# Shaping a nanobody against a transthyretin/hydroxyisourate hydrolase domain

A tryptophan, carried on a strand near the end of the target chain, was the most distinctive residue of this site. Around it lay histidines, arginines and a nonpolar patch of leucine and methionine. The target was a transthyretin/hydroxyisourate hydrolase domain-containing protein from Pseudomonadota, and the binder was a nanobody (VHH) of 116 residues. All structures and binding changes described here came from computation, and none was observed in an experiment.

Target sequence: MPIISSHILDSVNGCHAAGIRVACSRLQPSGDREKVTDTQADESGRITITVDTTQDAQGTRYELVFFTREYFSQRPDNDHTKPTSPVNESVVHLDLSSVSERCHVPMMISPHSYSLWWSGGNH

Starting nanobody: QVQLQESGGGLVQPGGSLRLSCAASGDVSSIELMGWYRQSPGKQRELVATILNDVPILHVYSVKGRFTISRENAKNAWYLQMNSLKPEDTGVYYCHAYSDRSGFSWGQGTQVTVSS

Structure prediction before any mutation:
């Protein structure tokens, strides 16, 4: 059963985005959607989601939703006098059909932007 | 773990150039992503440039065409060449690295001041 994992950095504060909420859903080619999990990053800013792909139809995708605005709104350094960013959440769709063990997608976040990439593991 | 050390900051005139260096030590073989951030006075830390697996993948609009990120593979060192510097480029510049094994690492920062 493949693993979806991430590691989220709060690039504004230079720290792990501990406790950021992340939701994972299975998206079938038909358009049907099934929640896999709704979780939070640990104290090191990491998430790990084990998915059962054994019943997946061809073309099934996995959606990760990172609740980035929620995270920043709760930070002690949140400046309520500044305009709220229209970036409410960050979303990625993953194709796990060629993944045998782990799909690791680390992320750096700020209120106005994010960077997410597929980590190839060790070089 | 990974330790990062910036160097090359300083005072420079508008239109001048600086080359920042970031040297990595420790568990360096697994580093996949390096980047430079800066923090200008009164502002939040912001991304400047990123290199992933030896390929520059991003320069922010305000520095595009003026700054170039590069890597020297044999030395686990990364550079930010800064040309045509402007007063708004003033700030503390941090190098940053990621690997799955070591996670995120930051340097201590190097001051860049652009003023006449």

Residues are numbered sequentially along each chain, not by an antibody scheme.

In the starting model, the target's W117 was surrounded by the binder's E32 and L33 from CDR1, L52 from CDR2, and Y98 and F104 from CDR3. The binder's D100 formed salt bridges with the target's R46 and R102, while framework residues reached the target's L9, S11, V12, G14 and M108. Each step altered the binder and was compared with the parent sequence, meaning the best design up to that point.

## Step 1: Y98V and G103Y

If the binder took on Y98V and G103Y, both in CDR3, its engagement with the target was predicted to be severely impaired. Y98 had rested against the target's H7, P106 and W117 and hydrogen-bonded to its H104, while G103 only grazed the target's H7 and R46. The variant could not be placed reliably. Valine lacks tyrosine's reach and hydroxyl, and a ring replacing glycine may crowd the loop, so either could have been responsible.

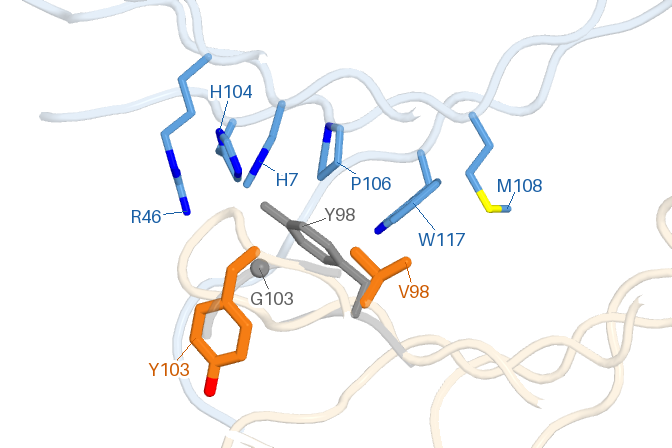
Y98V and G103Y laid onto the parent's pose near the target's H7, R46, H104 and W117, with old side chains gray, new ones orange and target residues blue. Here and below, any dashes link polar atoms that lie close in one sampled model; the text goes by what most predictions agree on, which may be fewer bonds.

## Step 2: L52I and D100E

With L52I in CDR2 and D100E in CDR3, the predicted interaction was essentially undisturbed. Isoleucine met the target's W117 as leucine had. The longer glutamate kept the backbone hydrogen bond to the target's R46 and the salt bridge to R102, but lost the R46 salt bridge and the hydrogen bond to the target's H104. New contacts from the binder's N53 to the target's G121 and N122 may have compensated. The parent sequence stayed.

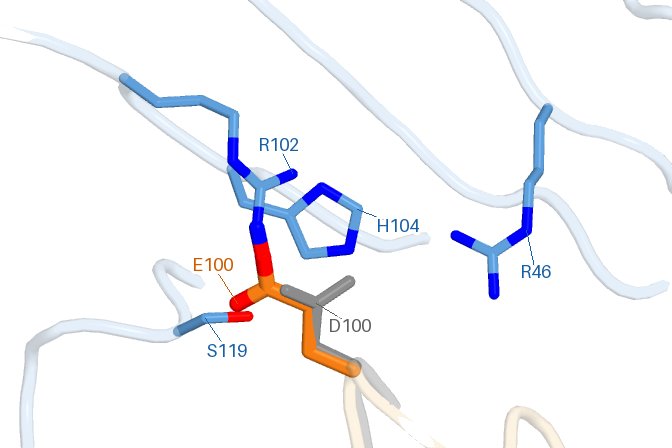
D100E beside the target's R46, R102 and H104.

## Step 3: L52I and F104L

The variant with L52I and the CDR3 change F104L was predicted to be affinity-enhancing. Position 52 still touched the target's W117. The binder's F104 had contacted the target's H7, L9, M108 and W117, whereas leucine kept L9 and turned to C15 and H16.

The pose shifted with it. The binder's L33 and L47 reached the target's M108 and its Y37 hydrogen-bonded to the target's S11 backbone, while its Q44, H96 and W106 each gave up some packing. The smaller side chain may have let the nanobody settle differently. Both changes were carried forward.

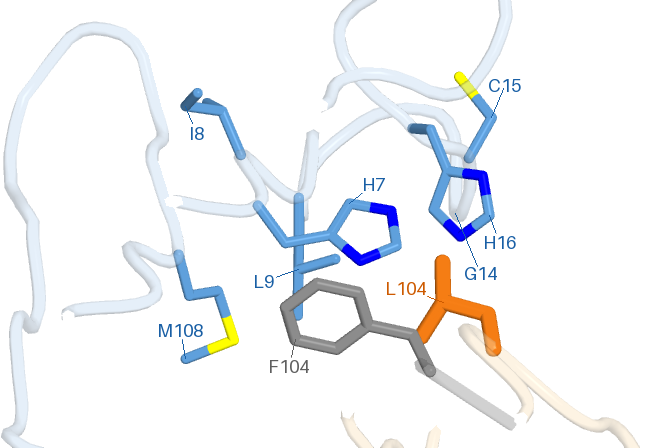
F104L among the target's H7, L9, C15, H16 and M108.

## Step 4: S29F and N53L

If the binder adopted S29F in CDR1 and N53L in CDR2, its engagement was expected to be enhanced. Neither residue at 29 made lasting contact with the target. N53 had touched only the target's N122, but leucine also covered W117 and G121, although the binder's L33 and T50 left the target's M108. Nonpolar cover for the tryptophan was a plausible explanation, though the changes were not separated. Both entered the parent sequence.

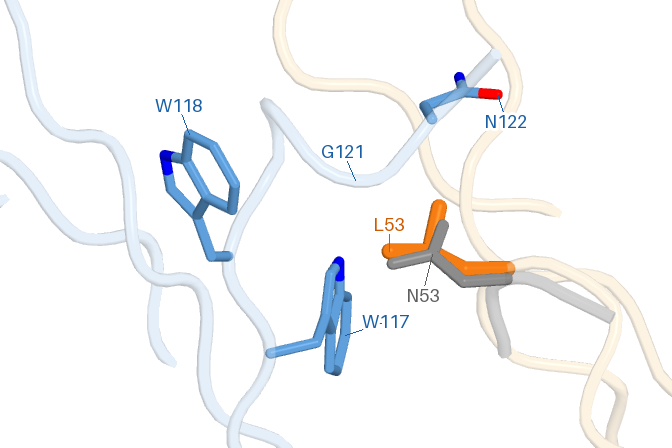
N53L near the target's W117, G121 and N122.

## Step 5: H59M and Y98L

Due to H59M in CDR2 and Y98L, the modelled interaction was undermined. H59 had only brushed the target's M108, and methionine made no sustained contact. In the current pose, Y98 hydrogen-bonded to the target's H7 and H104 and lay against H7, L9, P106 and W117. Leucine kept only the packing with H7 and W117, suggesting that nonpolar bulk alone served this spot poorly. Neither change was kept.

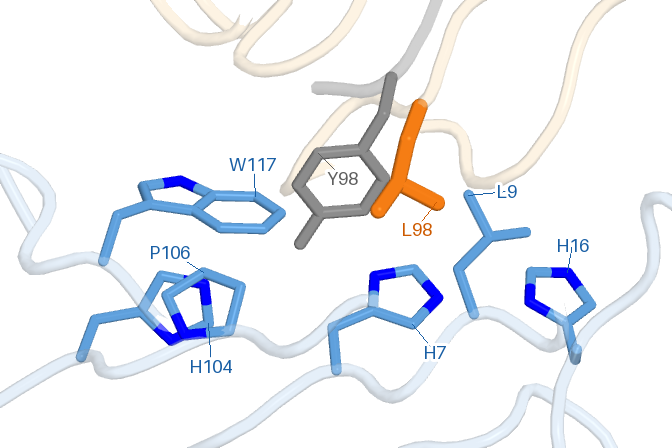
Y98L among the target's H7, L9, H104, P106 and W117.

## Step 6: L104F

Variant L104F was predicted to be strongly affinity-lowering, and was dropped. The binder's L104 had nestled against the target's L9, C15 and H16, with a backbone hydrogen bond to H16. Phenylalanine touched H7 and L9 instead and lost that bond, and the binder's Y37 left the target's G14. This lone reversal showed that the model preferred leucine here, which supported F104L as the source of the gain in step 3.

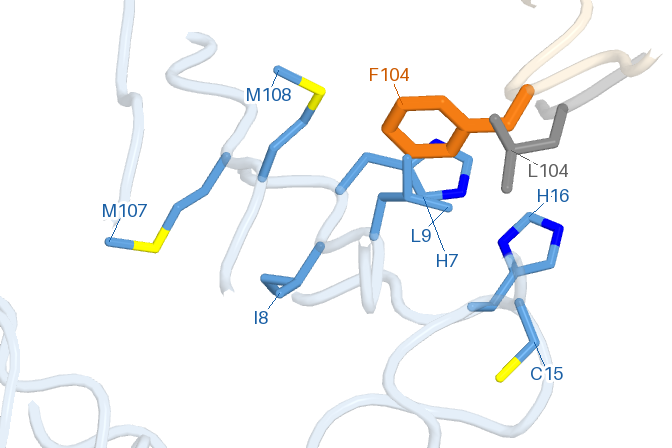
L104F beside the target's H7, L9, C15 and H16.

## Step 7: L104Q

If the binder took on L104Q, its engagement was likely to be impaired. Glutamine still touched the target's L9 and hydrogen-bonded to the C15 backbone, but lost leucine's packing with C15 and H16 and its backbone bond to H16. The binder's Y37 also lost its bond to the target's S11. A polar amide apparently could not replace a snug nonpolar fit, and leucine stayed.

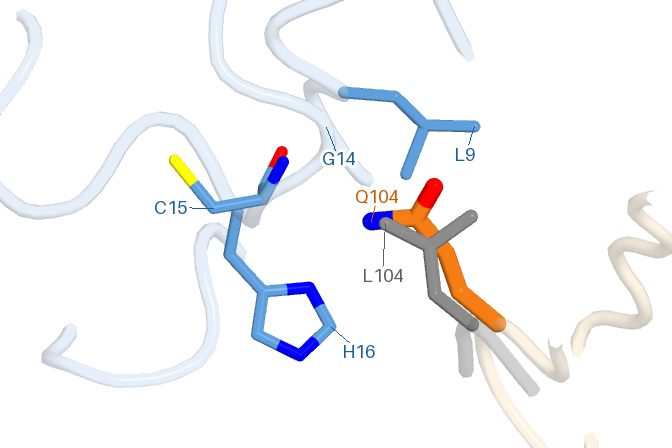
L104Q beside the target's L9, G14, C15 and H16.

## Step 8: I52Y and D100Y

Due to I52Y and D100Y, the predicted interaction was badly undermined, and no trustworthy binding arrangement emerged. I52 had leaned on the target's W117, and D100 had paired with the target's R46 and R102. Tyrosine removed the charge facing those arginines and added bulk at both positions, so the cause could not be assigned to either. The pair was discarded.

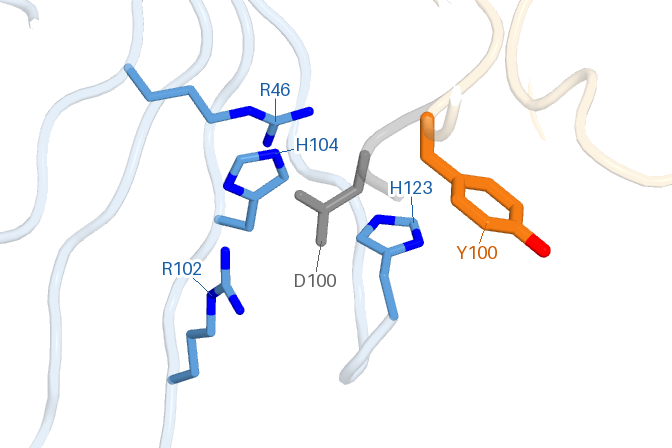
D100Y near the target's R46, R102 and H104.

## Step 9: L33V and Y98E

The variant with L33V in CDR1 and Y98E was computed to be sharply affinity-lowering. Valine kept leucine's contact with the target's W117 and added M108. Glutamate hydrogen-bonded to the target's H7 and still touched L9, but lost the tyrosine's contacts with H104, P106 and W117. Putting a charge into a largely nonpolar space seemed the likelier cause. The parent sequence was retained.

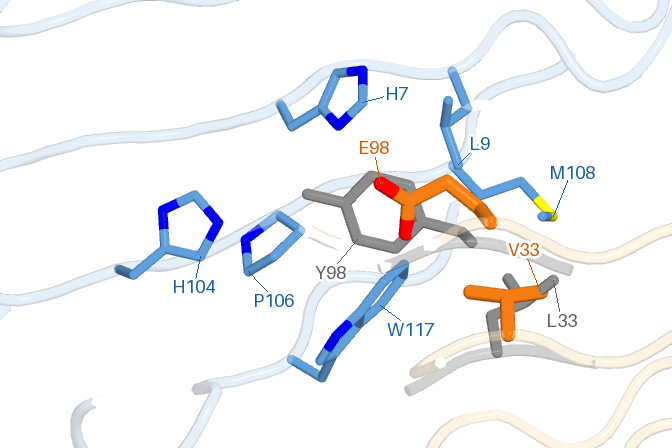
Y98E and L33V near the target's H7, L9, H104, M108 and W117.

## Step 10: Y98W and G103T

If the binder carried Y98W and G103T, its engagement was expected to be impaired. Tryptophan kept the packing with the target's H7, L9 and W117, but lost P106 and the hydrogen bonds to H7 and H104. Threonine, like glycine, hardly met the target, yet the neighboring binder residue L104 lost its backbone bond to the target's H16. The missing hydroxyl, an altered loop or both may have mattered. Neither change went forward.

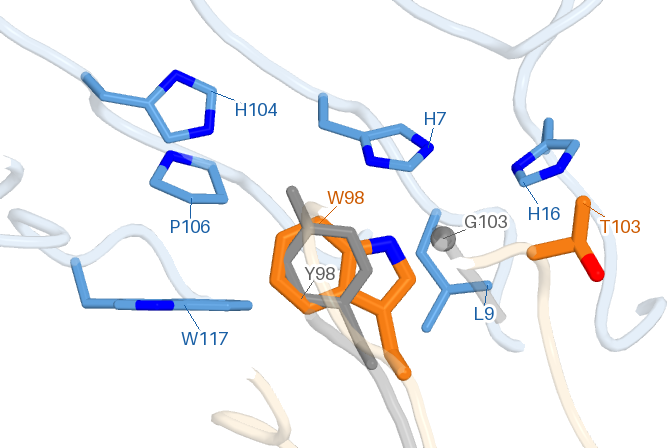
Y98W and G103T near the target's H7, H16, H104, P106 and W117.

## Step 11: L53N and D100E

Owing to L53N and D100E, the modelled interaction was weakened. Asparagine kept the target's N122 and hydrogen-bonded to the W118 backbone, but gave up W117 and G121. Glutamate held the backbone bond to the target's R46 but formed no salt bridge with R46 or R102. The result fitted the idea that leucine helped at 53, though the lost charge pairing could also explain it. L53 and D100 stayed.

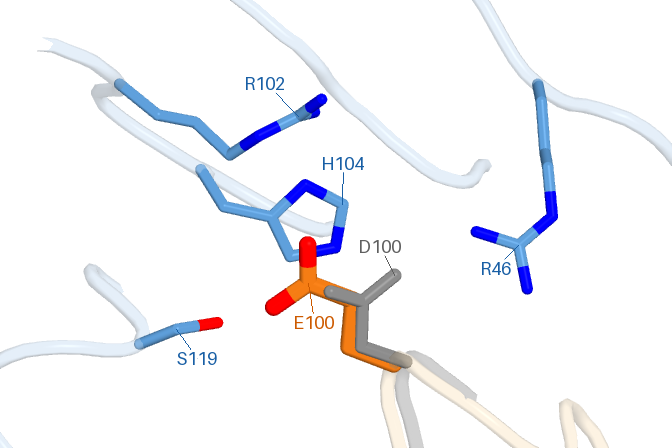
D100E facing the target's R46, R102 and H104.

## Step 12: L53Y and Y98H

The variant with L53Y and Y98H was predicted to be markedly affinity-lowering. Tyrosine at 53 touched the target's W117 but not G121 or N122. Histidine at 98 kept the target's H7 and L9 and lost H104, P106 and W117, probably because its shorter side chain could not span the site. Both positions had shed contacts, and the pair was set aside.

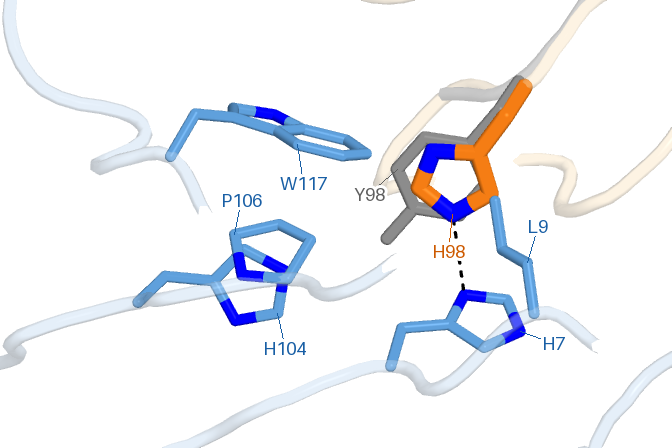
Y98H among the target's H7, L9, H104, P106 and W117.

## Step 13: S99T

If the binder took on S99T in CDR3, its engagement was predicted to be enhanced. Neither serine nor threonine held a lasting contact with the target, so the contacts did not explain the gain. One possibility was that the β-branched threonine steadied the loop between the binder's Y98 and D100. The change joined the parent sequence.

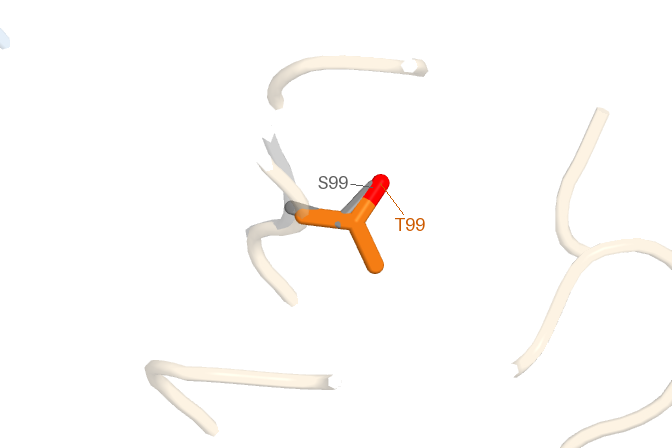
S99T, with no target residue close enough to be drawn.

## Step 14: E32L and L33R

Due to E32L and L33R in CDR1, the predicted interaction was severely undermined. E32 had hydrogen-bonded to the target's W117 and S119 and touched N122, while L33 lay against W117. The variant had no dependable placement. Leucine cannot make those side-chain hydrogen bonds, and arginine would bring charge to a nonpolar contact, so either might have been disruptive. Neither was kept.

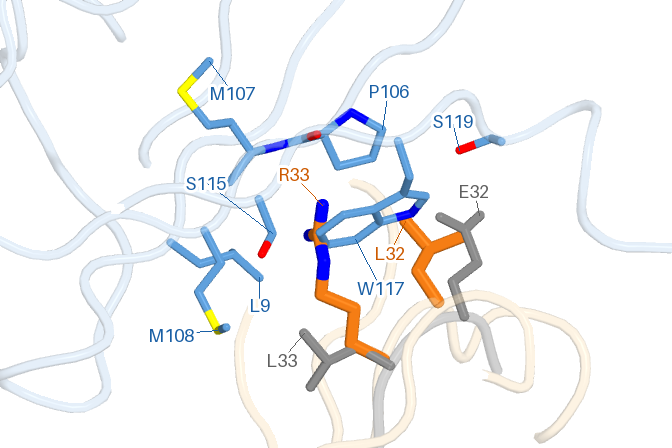
E32L and L33R laid onto the parent's pose near the target's M108, W117 and S119.

## Step 15: S30P and G103V

The variant with S30P in CDR1 and G103V was computed to be strongly affinity-lowering, and was not adopted. S30 had skimmed the target's N122 and G103 its H7, H16 and R46, and neither replacement made steady contact. Elsewhere, the binder's D100 lost its salt bridges to the target's R46 and R102, although the binder's S102 gained a hydrogen bond to R46. Proline and valine both restrict the backbone, so the effect was probably transmitted through loop shape.

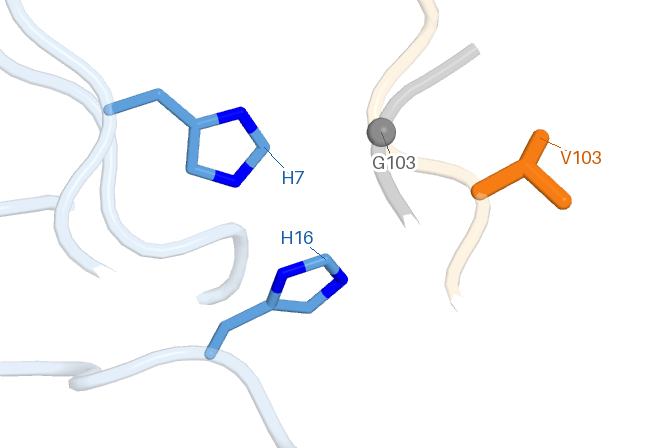
G103V near the target's H7 and H16.

## Step 16: Y98K

If the binder acquired Y98K, its engagement was expected to be greatly impaired. The model found no convincing complex, and tyrosine stayed. Lysine offered no ring for the target's L9, P106 and W117, and would bring positive charge near its H7, R46 and H104. As a lone change, it showed how heavily the prediction could depend on position 98.

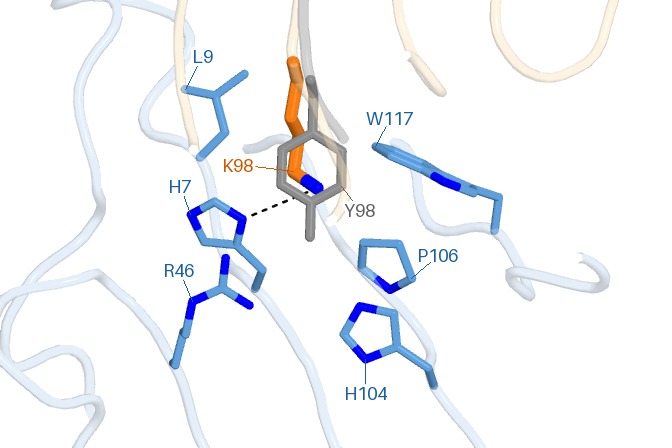
Y98K among the target's H7, R46, H104, P106 and W117.

## Step 17: L53F and G103A

With L53F and G103A, the modelled interaction was greatly weakened. Phenylalanine reached the same target residues as leucine, namely W117, G121 and N122. Alanine only grazed the target's H16, and the binder's L104 lost its backbone bond to that residue. The contacts explained little of so large a drop, though it fitted a CDR3 that needed glycine's backbone freedom. The parent sequence was unchanged.

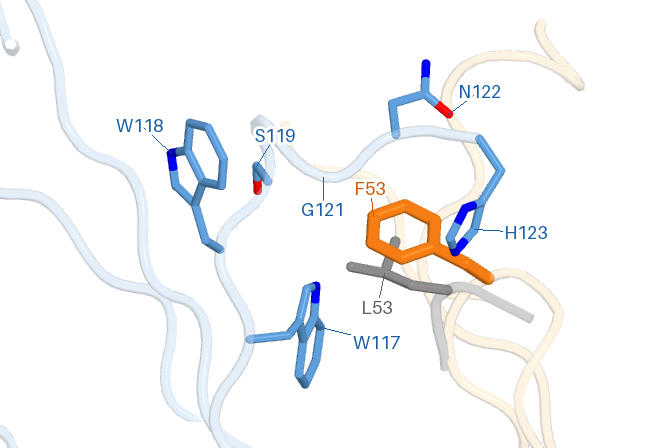
L53F beside the target's W117, G121 and N122.

## Step 18: I52T and L104F

The variant with I52T and L104F was predicted to be heavily affinity-lowering. Threonine lost isoleucine's contact with the target's W117, and the binder's L53 slipped off it too. Phenylalanine touched the target's L9, M108 and W117 but again abandoned C15 and H16. L104F alone had caused a large drop in step 6, so threonine's share was unclear. Both were rejected.

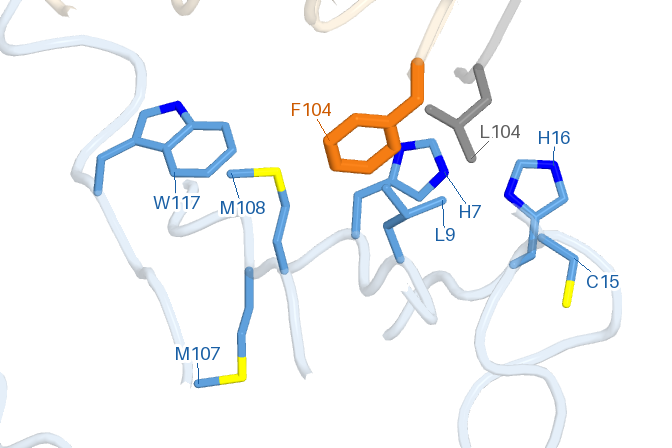
L104F among the target's L9, C15, H16, M108 and W117.

## Step 19: E32K and D100E

If the binder took on E32K and D100E, its engagement was likely to be severely impaired. No reliable complex was modelled. E32K reversed the charge of the residue that had hydrogen-bonded to the target's W117 and S119, and D100E lengthened the acid facing its R46 and R102. Since variants with D100E had still been placed in steps 2 and 11, lysine was the stronger suspect. Neither change was kept.

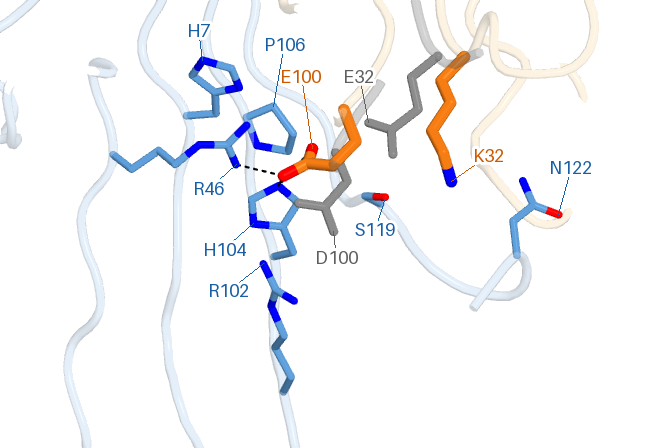
D100E and E32K near the target's R46, R102, H104, S119 and N122.

## The resulting design

The best design came from step 13 and carried S29F, L52I, N53L, S99T and F104L. It was predicted to bind far better than the starting nanobody, with a confidently modelled interface.

Final sequence: QVQLQESGGGLVQPGGSLRLSCAASGDVFSIELMGWYRQSPGKQRELVATIILDVPILHVYSVKGRFTISRENAKNAWYLQMNSLKPEDTGVYYCHAYTDRSGLSWGQGTQVTVSS

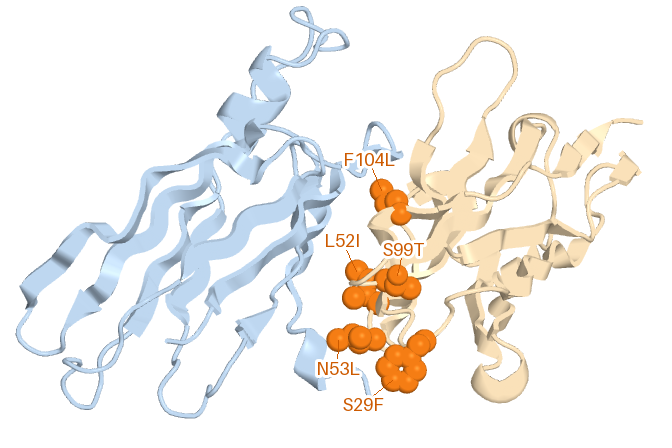
The whole final complex, with the target pale blue, the binder pale orange and the side chains that differ from the start as orange spheres.

## What this target wants from a binder

The predictions favored tyrosine at binder position 98, whose ring lay against the target's L9, P106 and W117 and which hydrogen-bonded to the target's H7 and H104. Every variant replacing it fared worse, though only lysine was tried alone. At binder position 104 they favored leucine, fitted against the target's L9, C15 and H16, over both an aromatic ring and a polar amide.

Around the target's W117, the favored design placed aliphatic side chains at binder positions 33, 52 and 53, with E32 supplying hydrogen bonds. Opposite the target's R46 and R102 it kept the short acid D100, as glutamate paired less completely. The framework residues Y37, L47 and W106 added support at the target's S11, M108 and G14.

Within CDR3, the predictions favored threonine at 99 and glycine at 103, although neither made much contact and the glycine was never changed alone. They argued against charge at 98 and, less certainly because the changes came in pairs, against positive charge at 32 or 33, aromatic rings at 52, 53 or 100, and any side chain at 103.